# Fitting a minibinder to the helices of an HRDC domain

How does a binder cover an oily patch that is bordered by charges? On this HRDC domain-containing protein from Mucilaginibacter, leucine, valine and tryptophan share a helical surface with glutamates and arginines. Burying the former is generally favorable, while burying the latter without a partner is costly.

The target: KALNARPNEEFFQLLLVWREARAAENGVMPNMLLSEQTAATIAEKLPGTLKALSGIKGVGAQKANQHGPELIAMIRVYQQELLGIDTEQGSLF

The starting 93-residue binder: QLRVRFRVDDKDVTFEVYEDEDGDYIFQVRLPDGREFQVRVPAGLSGIRILRLLLLFLREIRSLVSPSFSSAFLEAVISFVEREARRARRRRR

Computed backbone of the complex, before any changes:
């Protein structure tokens, strides 16, 4: 896939910074916590549930349980900004 | 004014959040030795940009704080962003 056409680029970049923070807490390299490819897939699909998140290759049930609520919260913030849910008439983008 | 004081294994590492007169938020971390670090969150930033900014701030101080503090900080930041994104959108109407 072409890297220069990545959907939701801003959210993808947020995931990269987020994985650095969580990897440091766990004493592992960021790639061990969440690979760039898996982060790109998450940014592409924007899973809204733990089940959907755990179905993404590279996440699995353990990562979904450990980090999933936080990831879904960040996804919710992003999606609300994209859709303007607060006003129905608003648009952030 | 929101103030959050958090004590962890690093013994009296605290963080506080202030709203200044311009509506900007100041996130300030105080180490046990008295050193302080802060970041200003400009009013009007989107929630995703606020998250990224605060995660980058955490990265800068990560070697000076514990994993327990880092985890609590991230949880507080995500909760803050969810609330402020909703509030900011209503105010712009």
């Amino acid at each position: 896939k072409a890297l220069n056409a990545r959907p939701n680029e801003e959210f993808f970049q947020l995931l990269l910074v987020w994985r650095e923070a969580r990897a440091a807490e766990n004493g592992v390299m960021p790639n061990m916590l969440l690979s760039e490819q898996t982060a790109a897939t998450i940014a592409e699909k924007l899973p809204g549930t733990l089940k959907a998140l755990s179905g993404i290759k590279g996440v699995g049930a353990q990562k979904a349980n450990q980090h999933g609520p936080e990831l879904i919260a960040m996804i919710r913030v992003y999606q609300q900004e994209l859709l303007g849910i607060d006003t129905e008439q608003g648009s952030l983008f | 004014q929101l103030r959050v004081r958090f004590r962890v294994d690093d013994k009296d590492v605290t963080f506080e959040v202030y709203e200044d007169e311009d509506g900007d938020y100041i996130f300030q971390v105080r180490l046990p030795d008295g050193r302080e670090f802060q970041v200003r969150v400009p009013a009007g930033l989107s929630g995703i940009r606020i998250l990224r900014l605060l995660l980058l701030f955490l990265r800068e101080i990560r070697s000076l704080v514990s994993p327990s503090f880092s985890s609590a900080f991230l949880e507080a930041v995500i909760s803050f962003v969810e609330r402020e994104a909703r509030r900011a959108r209503r105010r712009r109407r």

All structures and binding effects here are computed, not measured. Swaps are always in the binder, and each variant is built on and compared with the parent, the best design so far.

## I48→R / R89→L

Can arginine and leucine exchange roles with the side chains here? Binder I48 rests against the target's E10, F11, L14 and Y78, while R89 only grazes target Q80. The variant ranks far worse, with no reliable pose. Pushing a charge into a largely nonpolar patch is the likelier culprit.

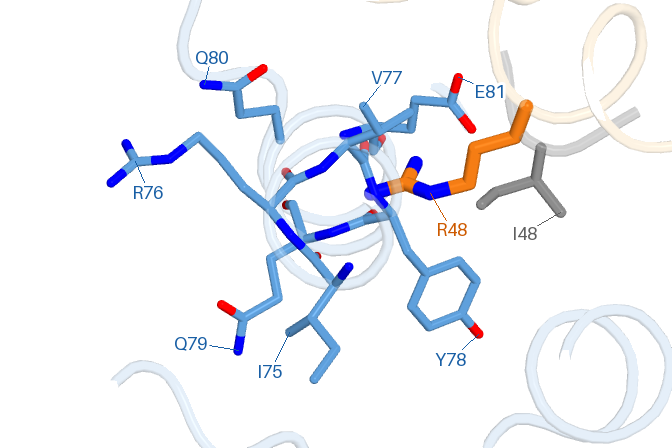
I48→R overlaid on the parent's pose near target Y78 and E81, with the old side chain gray, the new orange and target residues blue. These views use one predicted model apiece and draw its polar contacts as dashes; the discussion ignores those that don't recur across predictions.

## G47→E / S71→K

What if two small residues become charged? G47's backbone hydrogen-bonds to target E81, and S71 to target R22. Computed binding drops sharply, and no dependable pose emerges. Each swap could bring like charges together.

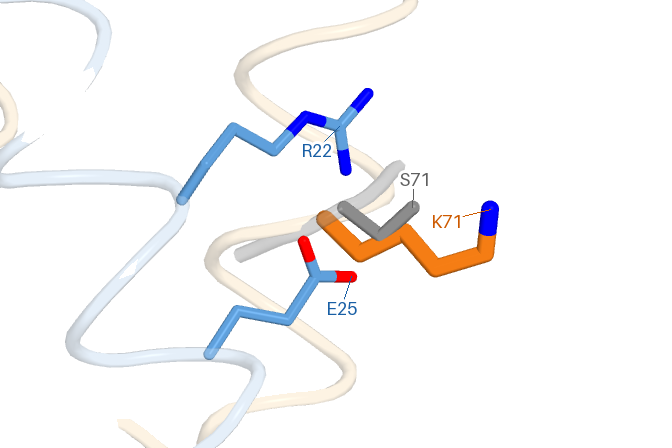
S71→K beside target R22 and E25.

## R52→W / R89→K

Is there room for tryptophan? R52 brushes target L14 and V17, and R89 brushes Q80. This variant comes out behind in the prediction. W52 hydrogen-bonds to target E10 and lies along Q13, L14 and V17, but binder I48 and L56 lose contacts, perhaps displaced by the ring. K89 finds no lasting partner.

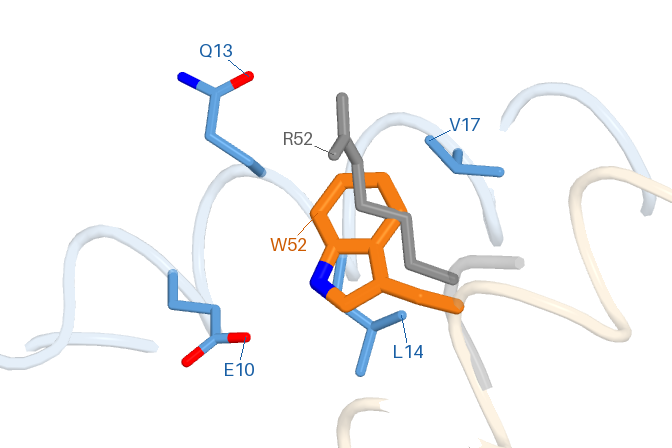
R52→W with target E10, Q13, L14 and V17.

## R49→Y / I78→V

What do a ring and a shorter side chain do? R49 forms a salt bridge with target E10, and I78 leans on target E70. Predicted binding is much weaker, with no trustworthy pose. The lost charge, the reduced bulk or both could be responsible.

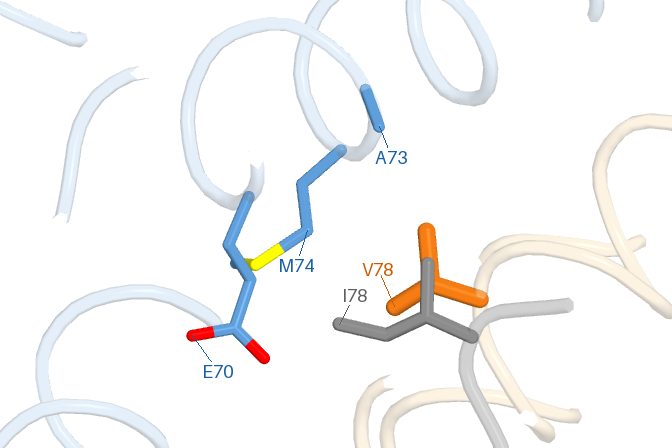
I78→V near target E70, A73 and M74.

## R52→Q / S71→D

Does an acid suit position 71? S71 hydrogen-bonds to target R22, while R52 skims L14 and V17. The pair is predicted to be harmless, and the parent stays. D71 makes a salt bridge with R22 but sits near the target's negative E70, effects that may cancel. Q52 remains peripheral.

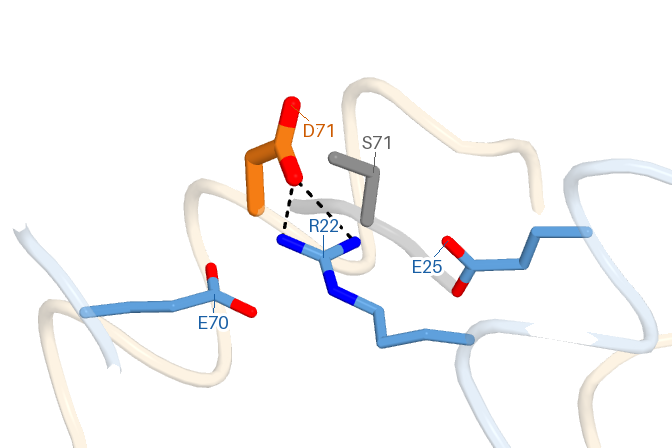
S71→D among target R22, E25 and E70.

## L55→Y / A85→Q

Can both helices take larger residues? L55, on the first, contacts target V17 and W18; A85, on the second, hardly reaches E81. The variant ranks better and becomes the parent. Y55 also covers target L14, while Q85 packs against V77 and Q80 and hydrogen-bonds to V77's backbone. Either the broader nonpolar cover or the polar anchor could explain the gain.

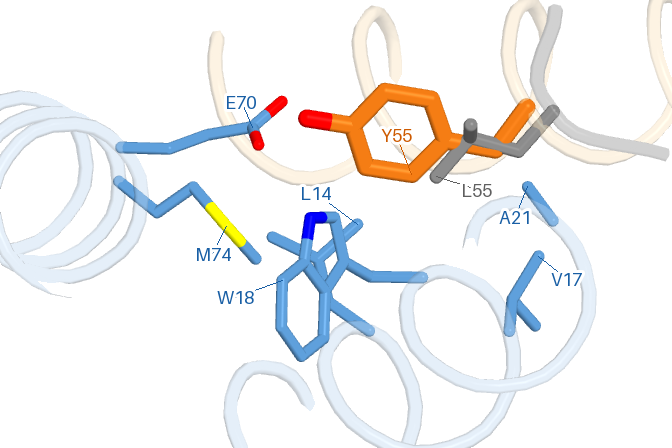
L55→Y with target L14, V17, W18 and M74.

## Y25→H / R49→F

How does phenylalanine fare at 49? R49 pairs with target E10, and Y25, on a strand, has no persistent target contact. The prediction puts this variant far behind, without a credible pose. Both aromatic swaps at 49 share this result, which suggests the charge matters.

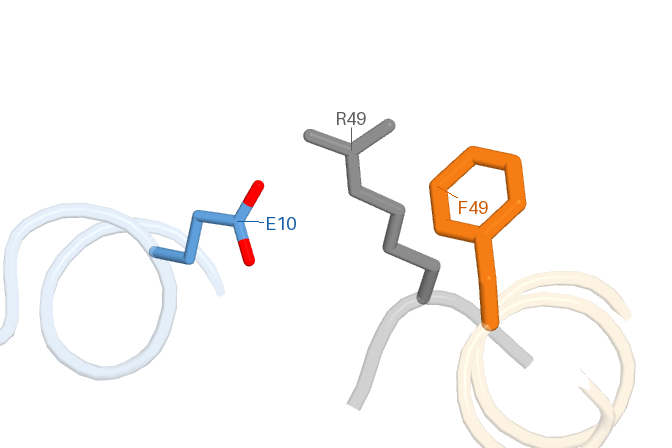
R49→F overlaid on the parent's pose beside target E10.

## E82→D / R89→Y

Does the length of an acid matter? In the new parent, E82 bridges to target R76 and touches V77, while R89 hydrogen-bonds to Q80. Computed binding goes down steeply. D82 seems too short to reach its partner, and Y89 merely grazes target G84, so both polar links are gone.

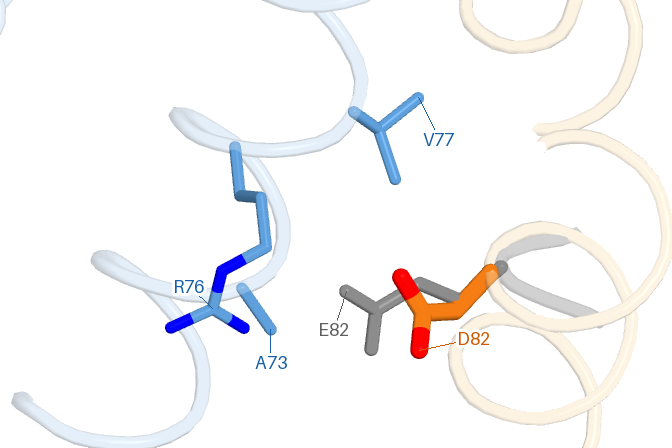
E82→D near target A73, R76 and V77.

## P42→A / L56→E

What happens when an acid faces valine? L56 sits against target V17, while P42, in a loop, makes no regular contact. These swaps are predicted to be very harmful. E56 scarcely meets V17, and binder Y55 leaves it too. A carboxylate is probably poor cover here, though losing proline could also alter the loop.

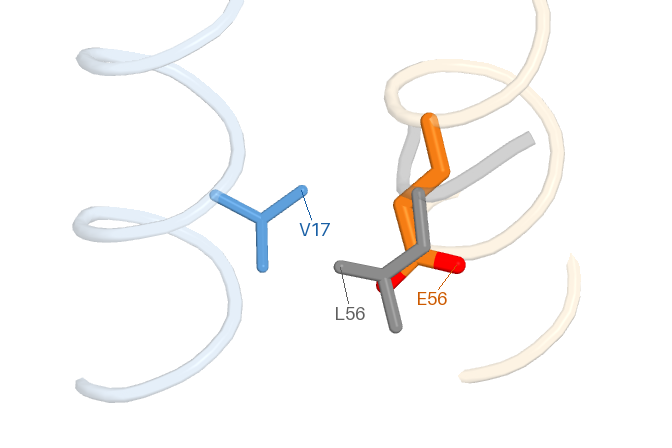
L56→E beside target V17.

## L51→Y / R93→T

Will position 51 take a ring? L51 contacts target L14 and V77, and the terminal R93 brushes target F93. The variant ranks worse. Y51 adds target M74, T93 has no steady partner, and binder E82 loses its bridge to R76. The extra bulk may nudge the second helix.

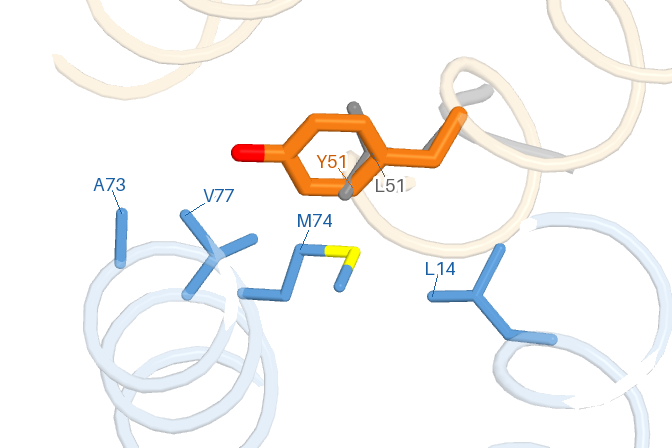
L51→Y among target L14, M74 and V77.

## L58→A / E82→N

Can a neutral amide stand in for glutamate? E82 pairs with target R76, and L58 lightly touches A21. Predicted binding weakens greatly. A58 loses touch and N82 only skims R76. As with aspartate, the missing salt bridge is a plausible cause, although the smaller residue at 58 may contribute.

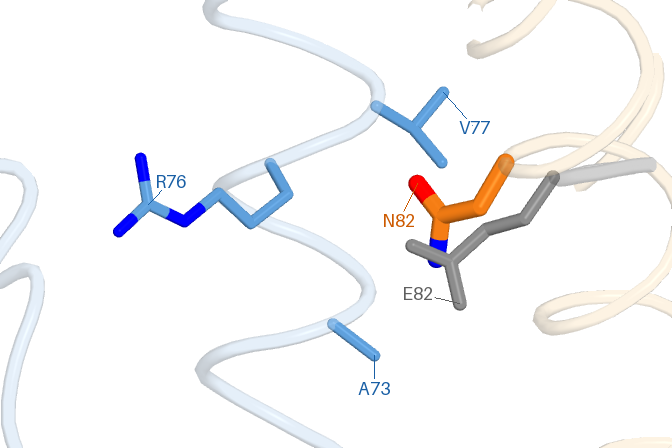
E82→N near target A73, R76 and V77.

## L51→I / L56→I

Are leucine and isoleucine interchangeable? L51 meets target L14 and V77, and L56 meets V17. The variant falls far behind in the prediction. I51 keeps its partners, but I56 pulls back from V17, and binder S70, S71 and L74 lose contacts around target R22 and E25. Branching close to the backbone may change how the helices seat.

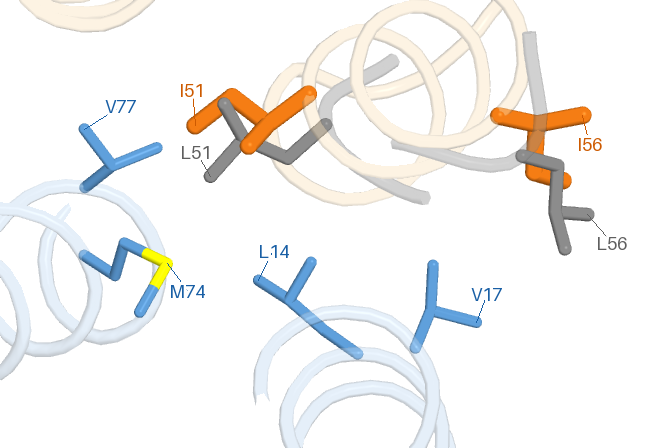
L51→I and L56→I with target L14, V17, M74 and V77.

## S46→M / E84→V

What if two polar residues turn oily? S46, in a loop, hydrogen-bonds to target E81, while E84 has no stable target partner. Computed binding falls a long way. M46 touches E81 but cannot make that bond. Little else changes at the interface, so the contacts hardly explain the size of the drop.

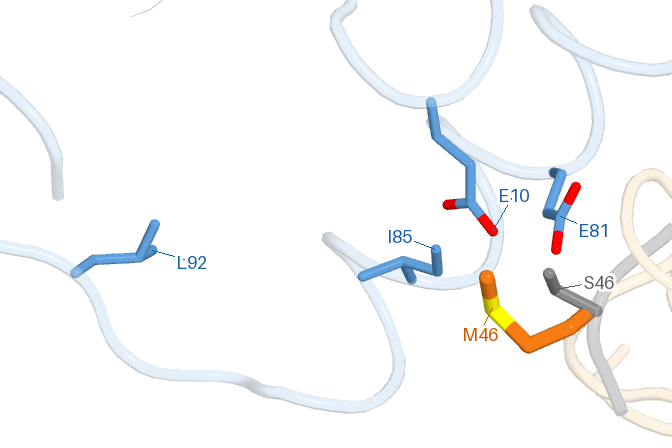
S46→M near target E10 and E81.

## S71→A / Q85→R

Can a charge replace the amide at 85? Q85 bonds to target V77's backbone, and S71 has a backbone hydrogen bond with E25. This variant ranks much worse. R85 gains a salt bridge with target E81, but the binder shifts and A71 only brushes R22. The new bridge apparently cannot repay the lost hydrogen bonds.

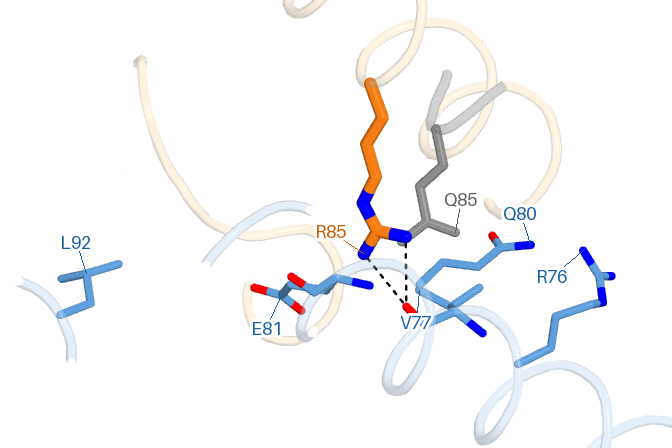
Q85→R near target V77, Q80 and E81.

## F80→V / Q85→E

And the opposite charge? Q85 holds target V77 and Q80, while F80 has no consistent target contact. Predicted binding is far weaker. E85 lands beside the target's like-charged E81, and the pose moves. Both charged replacements lose the bond to V77, hinting that the amide fits best, though shrinking F80 could also disturb the fold.

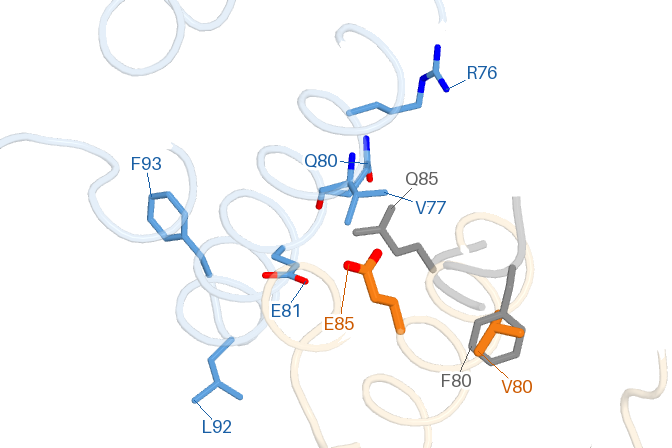
Q85→E and F80→V with target V77, Q80 and E81.

## V81→R / R89→Q

How does arginine do against valine? Binder V81 contacts target V77, and R89 hydrogen-bonds to Q80. The pair is predicted to be strongly harmful. R81 barely reaches V77, Q89 lets go, and the binder repositions. A long, charged chain probably fits this nonpolar spot badly.

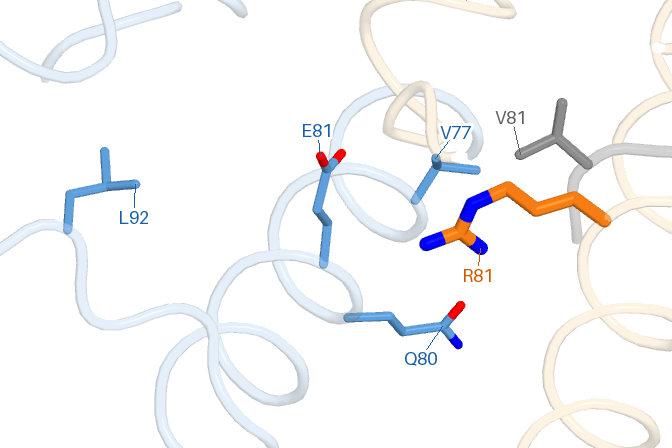
V81→R near target V77, Q80 and E81.

## Y55→F / A88→R

What does the tyrosine hydroxyl contribute? Y55 covers target L14, V17 and W18, while A88 has no lasting contact. The variant comes out ahead in the prediction, and both swaps carry forward. F55 adds target M74, and binder L74 gains A21. R88 finds no partner, so the ring is the likelier cause, perhaps settling better without a polar tip.

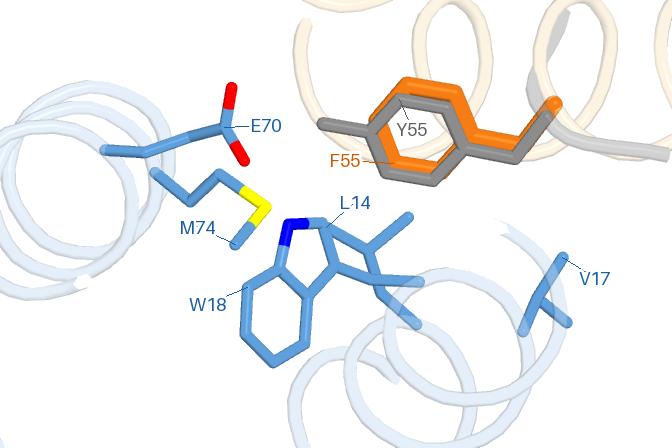
Y55→F among target L14, V17, W18 and M74.

## R49→K / L58→K

Will lysine serve? R49 bridges to target E10 and packs against it, while L58 grazes A21. Computed binding goes down, and the parent stays. K49 keeps the bridge and K58 adds one with target E25, but binder I48 loses F11 and F55 loses V17. The charge pairs may come at the expense of nonpolar packing.

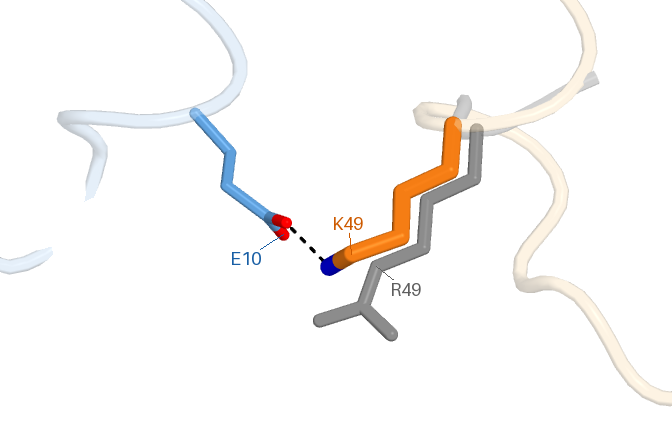
R49→K beside target E10.

## What this target wants

The best design carries L55→F / A85→Q / A88→R. It ranks far better than the start, with a confidently predicted interface.

Its sequence: QLRVRFRVDDKDVTFEVYEDEDGDYIFQVRLPDGREFQVRVPAGLSGIRILRLLFLFLREIRSLVSPSFSSAFLEAVISFVEREQRRRRRRRR

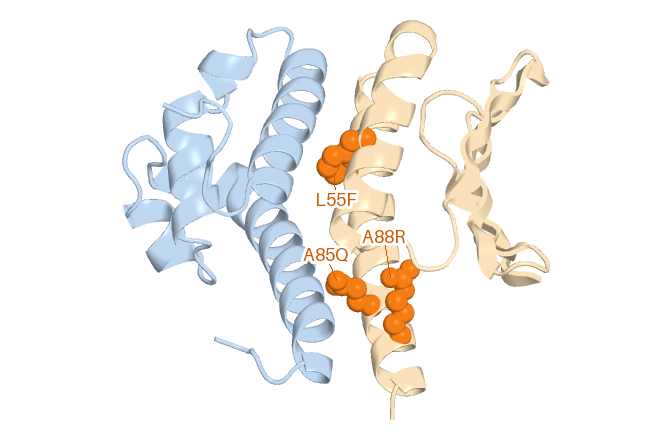
The final complex, with the target pale blue, the binder pale orange and side chains changed from the start as orange spheres.

The predictions favor a nonpolar center: binder I48, L51, L56 and V81 against the target's F11, L14, V17, V77 and Y78, with phenylalanine at 55 spanning L14, V17, W18 and M74. Binder L74 and I78 extend that cover.

Around it, they favor polar side chains with the right reach: arginine at 49 for target E10 and at 59 for E20, glutamate at 82 for R76, glutamine at 85 for V77's backbone, and arginine at 89 for Q80. Serine suits 46 and 71, with aspartate apparently tolerated at 71.

They disfavor charges in the center or at 85, rings at 49, 51 or 52, shorter residues at 82, and trading both leucines at 51 and 56 for isoleucine. Because the swaps come in pairs, each single-position preference remains an inference.